The starting design was a nanobody modelled against a stress protein from Planctomycetales, with its three binding loops (CDRs) lying across a helical surface and the neighbouring strands.

Target sequence: MAVQHMVWIRFKPEVSPERIRDHLDNLRSVRDRVPGVVELVIGENFTDRADGYTHGMIVTFNDRASLESYLPHPEHVKAAGPLRDDAQLMAMDIEH

Starting nanobody: QVQLVESGGGLVQAGGSLRLSCAASRRTLYIFETAWFRQAPGKEREFVAKIKYYDDSTTYGDSVKGRFTISRDKGKNTVYLQMDSLKPEDTAVYYCAADEYDIFGGYLGEYGYWGQGTQVTVSS

In silico complex, binder last:
Amino acid sequence: MAVQHMVWIRFKPEVSPERIRDHLDNLRSVRDRVPGVVELVIGENFTDRADGYTHGMIVTFNDRASLESYLPHPEHVKAAGPLRDDAQLMAMDIEH
Amino acid sequence: QVQLVESGGGLVQAGGSLRLSCAASRRTLYIFETAWFRQAPGKEREFVAKIKYYDDSTTYGDSVKGRFTISRDKGKNTVYLQMDSLKPEDTAVYYCAADEYDIFGGYLGEYGYWGQGTQVTVSS
């Protein structure tokens, strides 16, 4: 069954708009570099119901095994590590 | 899910050395960072050291800088705290704590996973 990996991103106040754009570009590039990623969407939150989280990302996989391979994958870690330095993250995974 | 277990604590004379280990139950590739904290009776929990997994960068508390070294073994899911030149004031329960890449973590002052702690006692 498909897996949706959902991430809420709250960038720290000191992170510049330029650095935010760099993070988003890095995360988008992961789609093509990591096997098993069916789709990756990321964008700016446009409502006021997210408790200060400013961006959302959804990564789609075919199964749980693909998610488990994605999380430690070197290309994912290269993007996620610096992101964690600049942002508070919250994640949820569902299967359908 | 990550489960953390500390080991290597004990009784040591001032000036001596100990090496603490923090073992994770899963591969550490999900882990963003691991940190050591300590708490002496009647005192607040104190940050000791941390290591980030993506670049192995380290940070130390002022009271231990130059005496303690944090490191990790990528192959064994283990983080170490080498404690040299130990002093009686280093006596405490030492805890390891960790965050994963995609969970709410240390930005708000709380790590997602904590070990049970290991006692270090430094006699004068």

All structures and binding changes were computed, not measured in the laboratory. Residues are numbered sequentially along each chain, without an antibody scheme.

In the binder's CDR1, Leu29 and Tyr30 rested on target Pro72, and Phe32 on target Gly81 and Arg84. In CDR2, Lys52 formed a salt bridge with target Asp85, to which the binder's Tyr54 also hydrogen-bonded. In CDR3, Asp99, Glu100 and Tyr101 held target Arg84, while Asp102 and Phe104 paired their backbones with a target strand.

## Design 1: positions 29 and 104

Mutating leucine 29 to histidine and phenylalanine 104 to alanine left the binder's predicted grip about as it was. His29 still lay on target Pro72, but Ala104 gave up packing on target Gln88 and a backbone bond to target Leu89. The binder's Asp102 also lost its hydrogen bonds, apparently at little net cost. The starting design remained the parent sequence, the best so far.

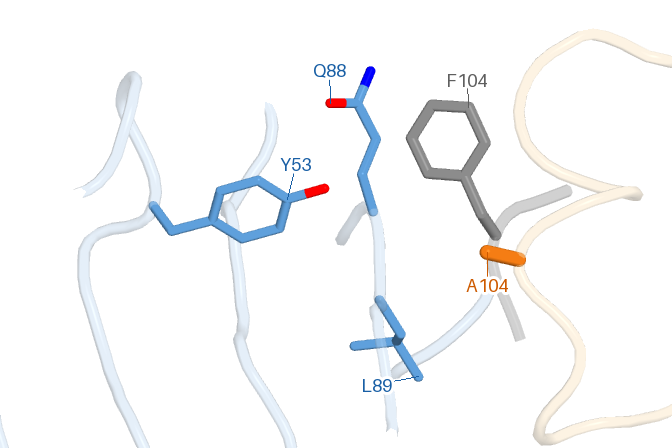
Phenylalanine 104 to alanine near target Tyr53, Gln88 and Leu89, with the old side chain gray, the new orange and target residues blue. Dashes in these pictures mark polar contacts in a single prediction; the discussion ignores those that don't recur across predictions.

## Design 2: position 32

With the parent sequence as the baseline, phenylalanine 32 to asparagine lowered predicted affinity. The ring had covered target Gly81 and Arg84, which a small amide probably could not do, although the variant could not be placed reliably.

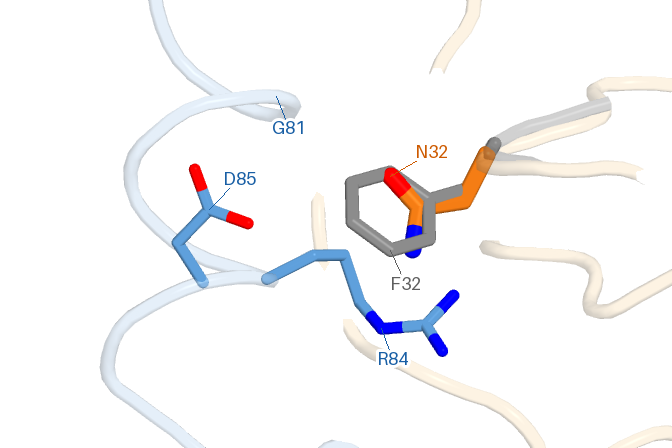
Phenylalanine 32 to asparagine, overlaid on the parent pose, near target Gly81, Arg84 and Asp85.

## Design 3: positions 26 and 52

For arginine 26 to asparagine with lysine 52 to asparagine, the prediction was weakened binding. Arg26 had only grazed target Glu68, so losing the salt bridge to target Asp85 seemed the likelier cause. No dependable pose emerged to check this.

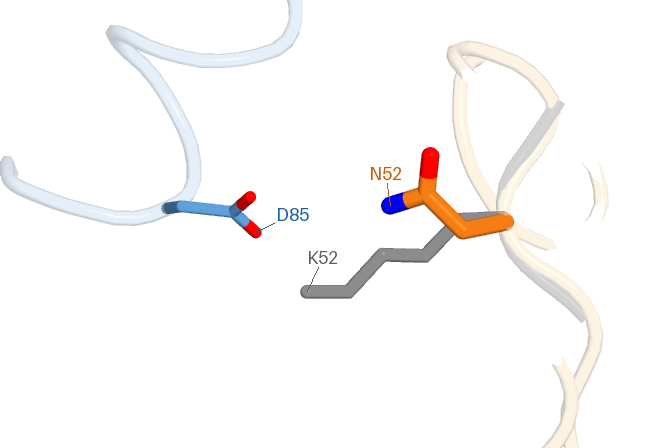
Lysine 52 to asparagine, overlaid on the parent pose, near target Asp85.

## Design 4: position 107

With tyrosine 107 changed to leucine, computed binding stayed roughly level. The ring had rested on target Gln88, which leucine merely brushed, and Phe104 lost its backbone bond to target Leu89. Neither contact appeared essential here, and the mutation was not kept.

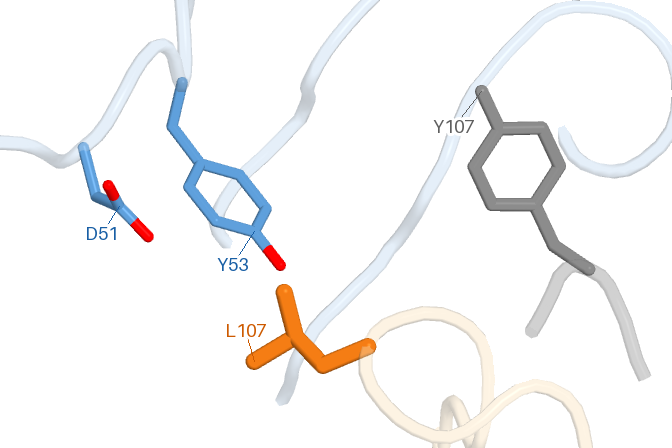
Tyrosine 107 to leucine near target Asp51 and Tyr53, with the old binder overlaid on the new pose.

## Design 5: positions 32 and 54

Against the parent sequence, phenylalanine 32 to isoleucine with tyrosine 54 to asparagine lost on predicted affinity. Both rings had lain against the target helix around Gly81. Smaller side chains plausibly covered it less well, but the pose was uncertain and the two effects inseparable.

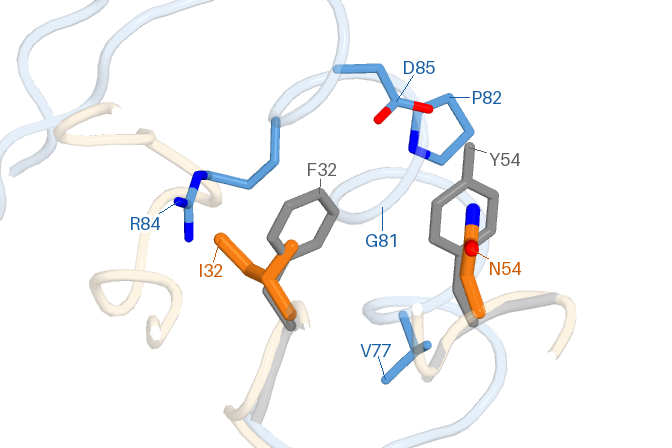
Tyrosine 54 to asparagine and phenylalanine 32 to isoleucine, overlaid on the parent pose, near target Gly81, Arg84 and Asp85.

## Design 6: positions 29 and 108

Changing leucines 29 and 108 to phenylalanine left expected affinity essentially flat. In a shifted pose, Phe108 reached target Gln88, while Phe29 hardly met target Pro72 and Asp102 lost its backbone bond to target Ala91. Gains and losses may have cancelled, and the parent sequence stood.

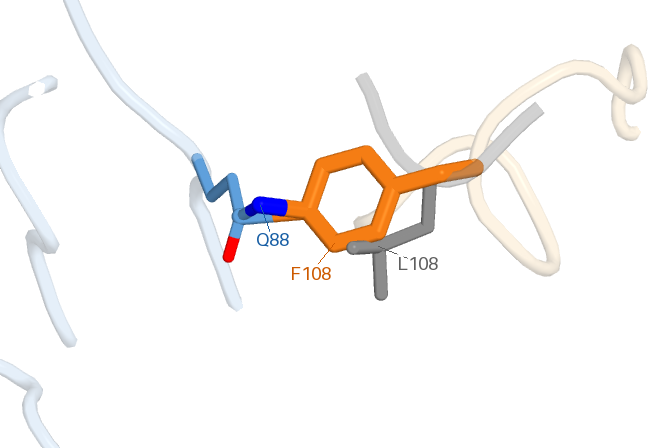
Leucine 108 to phenylalanine beside target Gln88.

## Design 7: positions 107 and 108

Mutating tyrosine 107 to proline and leucine 108 to isoleucine loosened the modelled grip. Of the original pair, only Tyr107 had steadily touched the target, at Gln88. Both replacements restrict the backbone and may have distorted CDR3, though no reliable pose showed this.

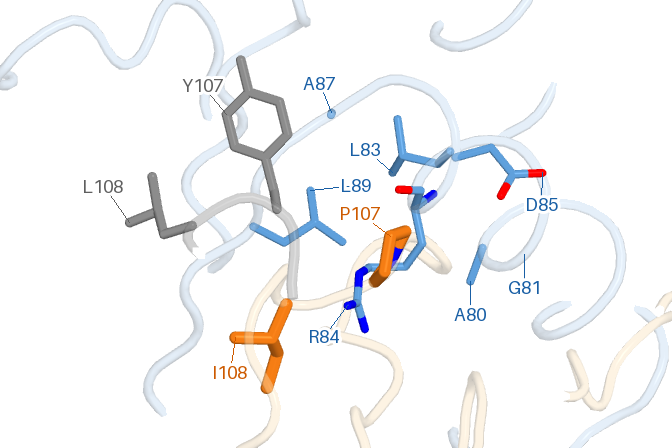
Tyrosine 107 to proline and leucine 108 to isoleucine, overlaid on the parent pose, near target Arg84, Asp85 and Leu89.

## Design 8: positions 54 and 100

Relative to the parent sequence, tyrosine 54 to lysine with glutamate 100 to arginine lowered predicted affinity. Tyr54 had covered target Gly81, Pro82 and Asp85, and the Glu100 backbone had bonded to target Arg84. The new pose was unresolved, but either losing the ring or adding positive charge near that arginine could have hurt.

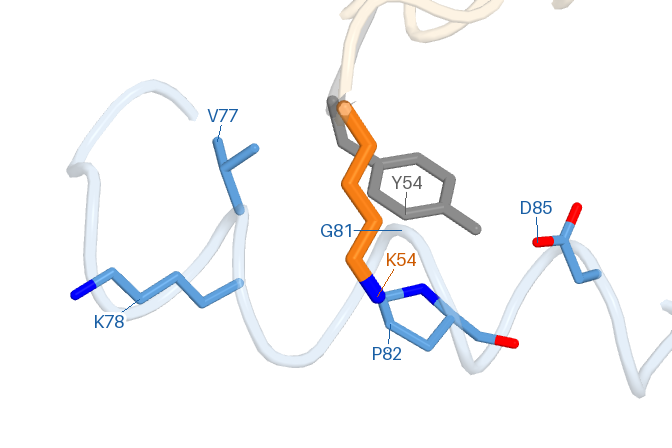
Tyrosine 54 to lysine, overlaid on the parent pose, near target Gly81, Pro82 and Asp85.

## Design 9: positions 26 and 104

For arginine 26 to asparagine with phenylalanine 104 to glycine, the prediction was improved binding. The contacts did not explain it. Asn26 had no stable partner, and Gly104 traded contacts with target Gln88 and Leu89 for a faint touch on target Met90. Glycine's flexibility may have eased the loop, but neither mutation was tested alone. Both entered the parent sequence.

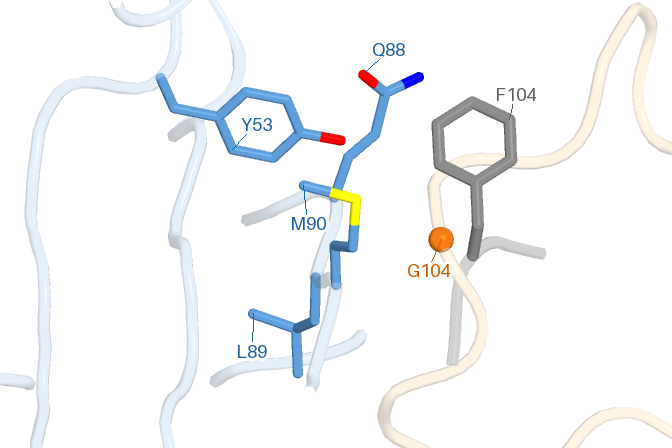
Phenylalanine 104 to glycine near target Gln88, Leu89 and Met90.

## Design 10: positions 52 and 104

With lysine 52 changed to serine and glycine 104 to asparagine, computed binding fell sharply. Serine could not keep the salt bridge to target Asp85, and asparagine may have constrained the loop near target Met90. The variant had no trustworthy pose, and either mutation could have been responsible.

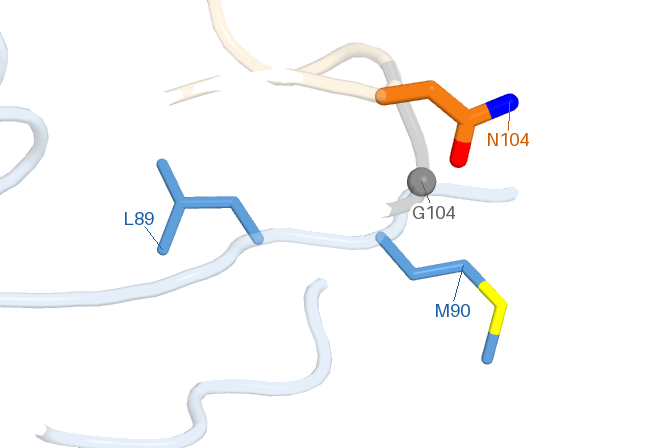
Glycine 104 to asparagine near target Leu89 and Met90.

## Design 11: position 102

Against the parent sequence, aspartate 102 to phenylalanine won on predicted affinity. Aspartate had touched only target Ala91, whereas the ring also reached target His5, Val7, Leu71, Leu89 and Met90. This largely nonpolar patch probably suited a ring better than a carboxylate, which is costly to strip of water. Backbone bonds also formed from Glu100 to target Arg84 and from Ile103 to target Leu89. The mutation was carried forward.

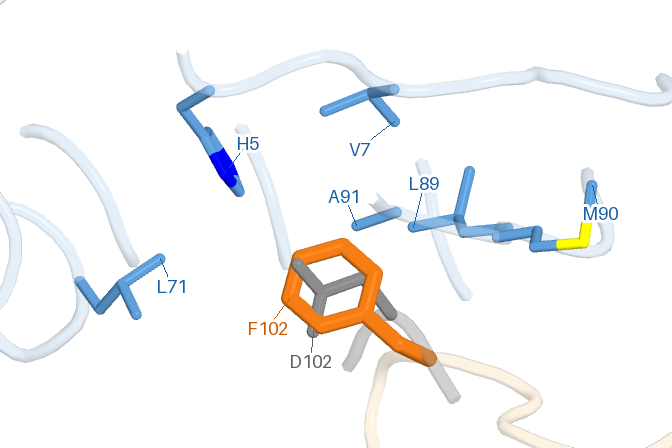
Aspartate 102 to phenylalanine among target His5, Val7, Leu71, Leu89, Met90 and Ala91.

## Design 12: positions 32 and 103

Phenylalanine 32 to tyrosine with isoleucine 103 to lysine sent expected affinity up. Tyr32 kept the ring against target Arg84 and Asp85 and added a hydrogen bond to the latter. Lys103 retained the backbone bond to target Leu89, despite bringing like charge near target Arg84, and the Gly106 backbone gained a bond to target Gln88. The new hydroxyl was a plausible contributor, but was not tested separately. Both mutations were kept.

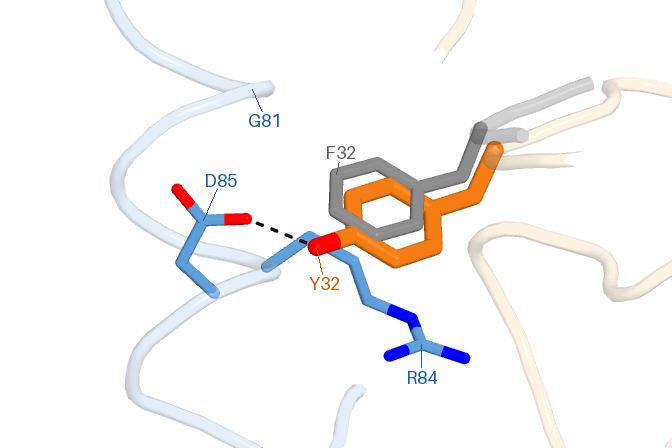
Phenylalanine 32 to tyrosine near target Gly81, Arg84 and Asp85.

## Design 13: positions 54 and 103

Mutating tyrosine 54 to isoleucine and lysine 103 to tyrosine greatly loosened the predicted grip. Isoleucine lacked the ring and hydroxyl that had engaged target Asp85, while Tyr103 may have disturbed backbone pairing with target Leu89. No credible pose distinguished these explanations.

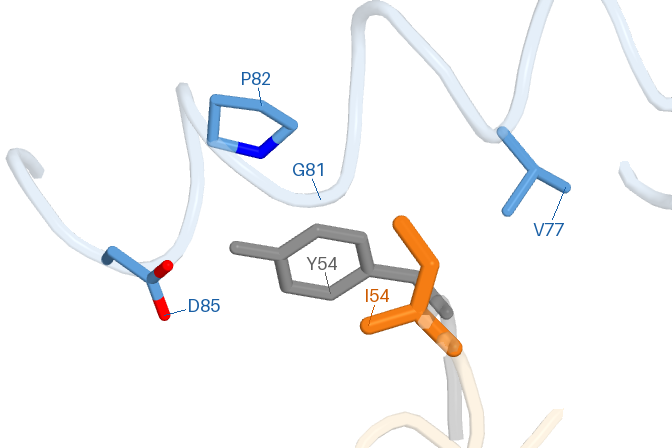
Tyrosine 54 to isoleucine near target Gly81, Pro82 and Asp85.

## Design 14: position 32

With the parent sequence as the baseline, tyrosine 32 to arginine lowered predicted affinity steeply. Arginine formed a salt bridge with target Asp85, but also placed positive charge beside target Arg84. Hydrogen bonds from Tyr30 to target Leu71 and from Lys103 to target Leu89 disappeared. A favourable charge pair apparently could not replace the aromatic ring.

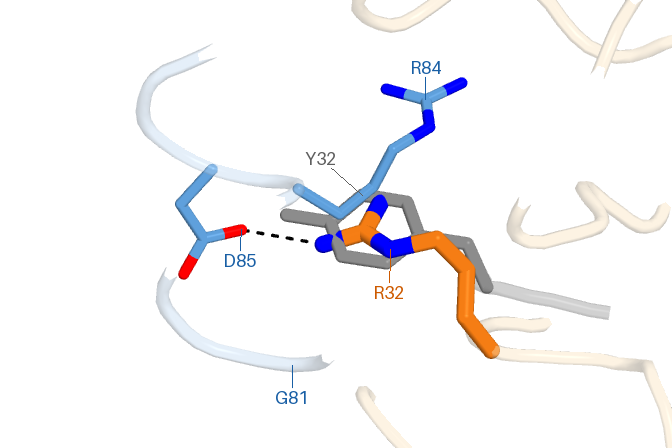
Tyrosine 32 to arginine near target Gly81, Arg84 and Asp85.

## Design 15: positions 52 and 105

For lysine 52 to glutamine with glycine 105 to aspartate, the prediction was weakened binding. Gln52 scarcely reached target Asp85, and the salt bridge was gone. Where glycine had brushed target Gln88, Asp105 put negative charge near target Asp51. Either electrostatic change could have contributed.

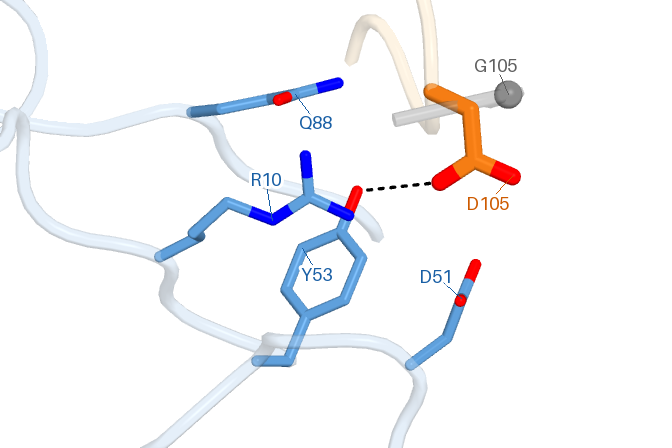
Glycine 105 to aspartate near target Arg10, Asp51, Tyr53 and Gln88.

## Design 16: positions 32 and 54

With tyrosine 32 returned to phenylalanine and tyrosine 54 changed to tryptophan, computed binding fell far. The pose moved, and both rings now touched target Val77, but neither hydrogen-bonded to target Asp85. Aromatic packing alone seemed insufficient, although tryptophan's bulk may also have interfered.

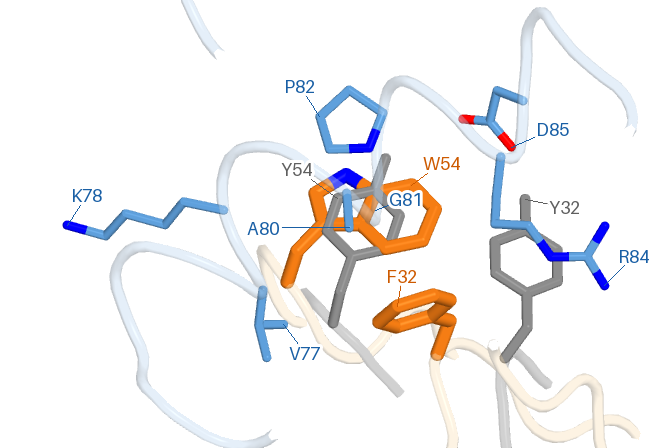
Tyrosine 54 to tryptophan and tyrosine 32 to phenylalanine near target Val77, Gly81, Arg84 and Asp85.

## Design 17: position 32

Against the parent sequence, tyrosine 32 to asparagine lost heavily on predicted affinity. Asn32 still met target Arg84 but no longer target Asp85. The binder shifted, and Tyr30 lost its bond to target Leu71. As in design 2, asparagine was probably too short to replace a ring.

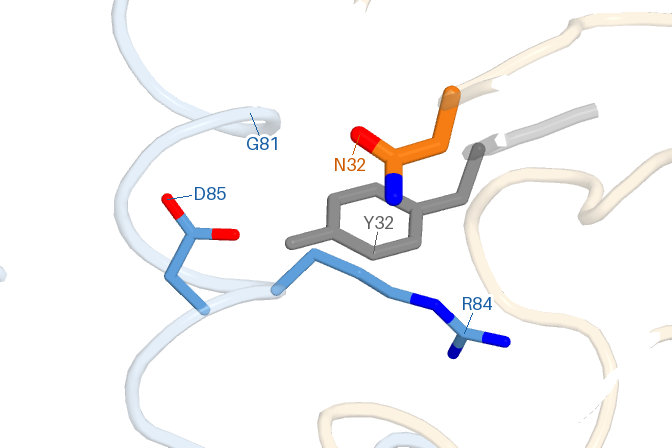
Tyrosine 32 to asparagine near target Gly81, Arg84 and Asp85.

## The resulting binder

Design 12 was the best overall, carrying Asn26, Tyr32, Phe102, Lys103 and Gly104. It was predicted to bind far better than the start, with moderate confidence in the modelled interface.

Final sequence: QVQLVESGGGLVQAGGSLRLSCAASNRTLYIYETAWFRQAPGKEREFVAKIKYYDDSTTYGDSVKGRFTISRDKGKNTVYLQMDSLKPEDTAVYYCAADEYFKGGGYLGEYGYWGQGTQVTVSS

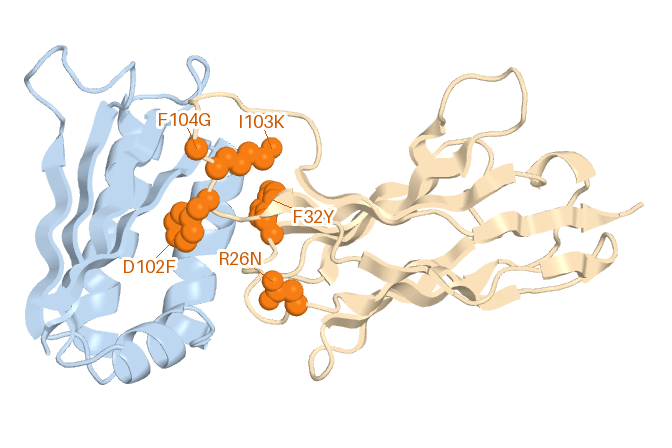
The final complex, with the target pale blue, the binder pale orange and side chains that differ from the start as orange spheres.

The predictions favoured a binder that surrounded target Arg84 and Asp85. On the binder, this meant tyrosines at 32 and 54 for packing and hydrogen bonding, Lys52 and Asp99 for salt bridges, and backbone bonds from 100 and 101. They also favoured a hydrophobic ring at binder position 102, backbone pairing from 103 to target Leu89 and, less certainly, glycine at 104.

The clearest thing to avoid was replacing the ring at binder position 32 with a small polar or positively charged side chain. Every design that replaced the binder's Lys52 or Tyr54 was also predicted to bind worse, as were those with Pro107 or Asp105, although each carried a second mutation.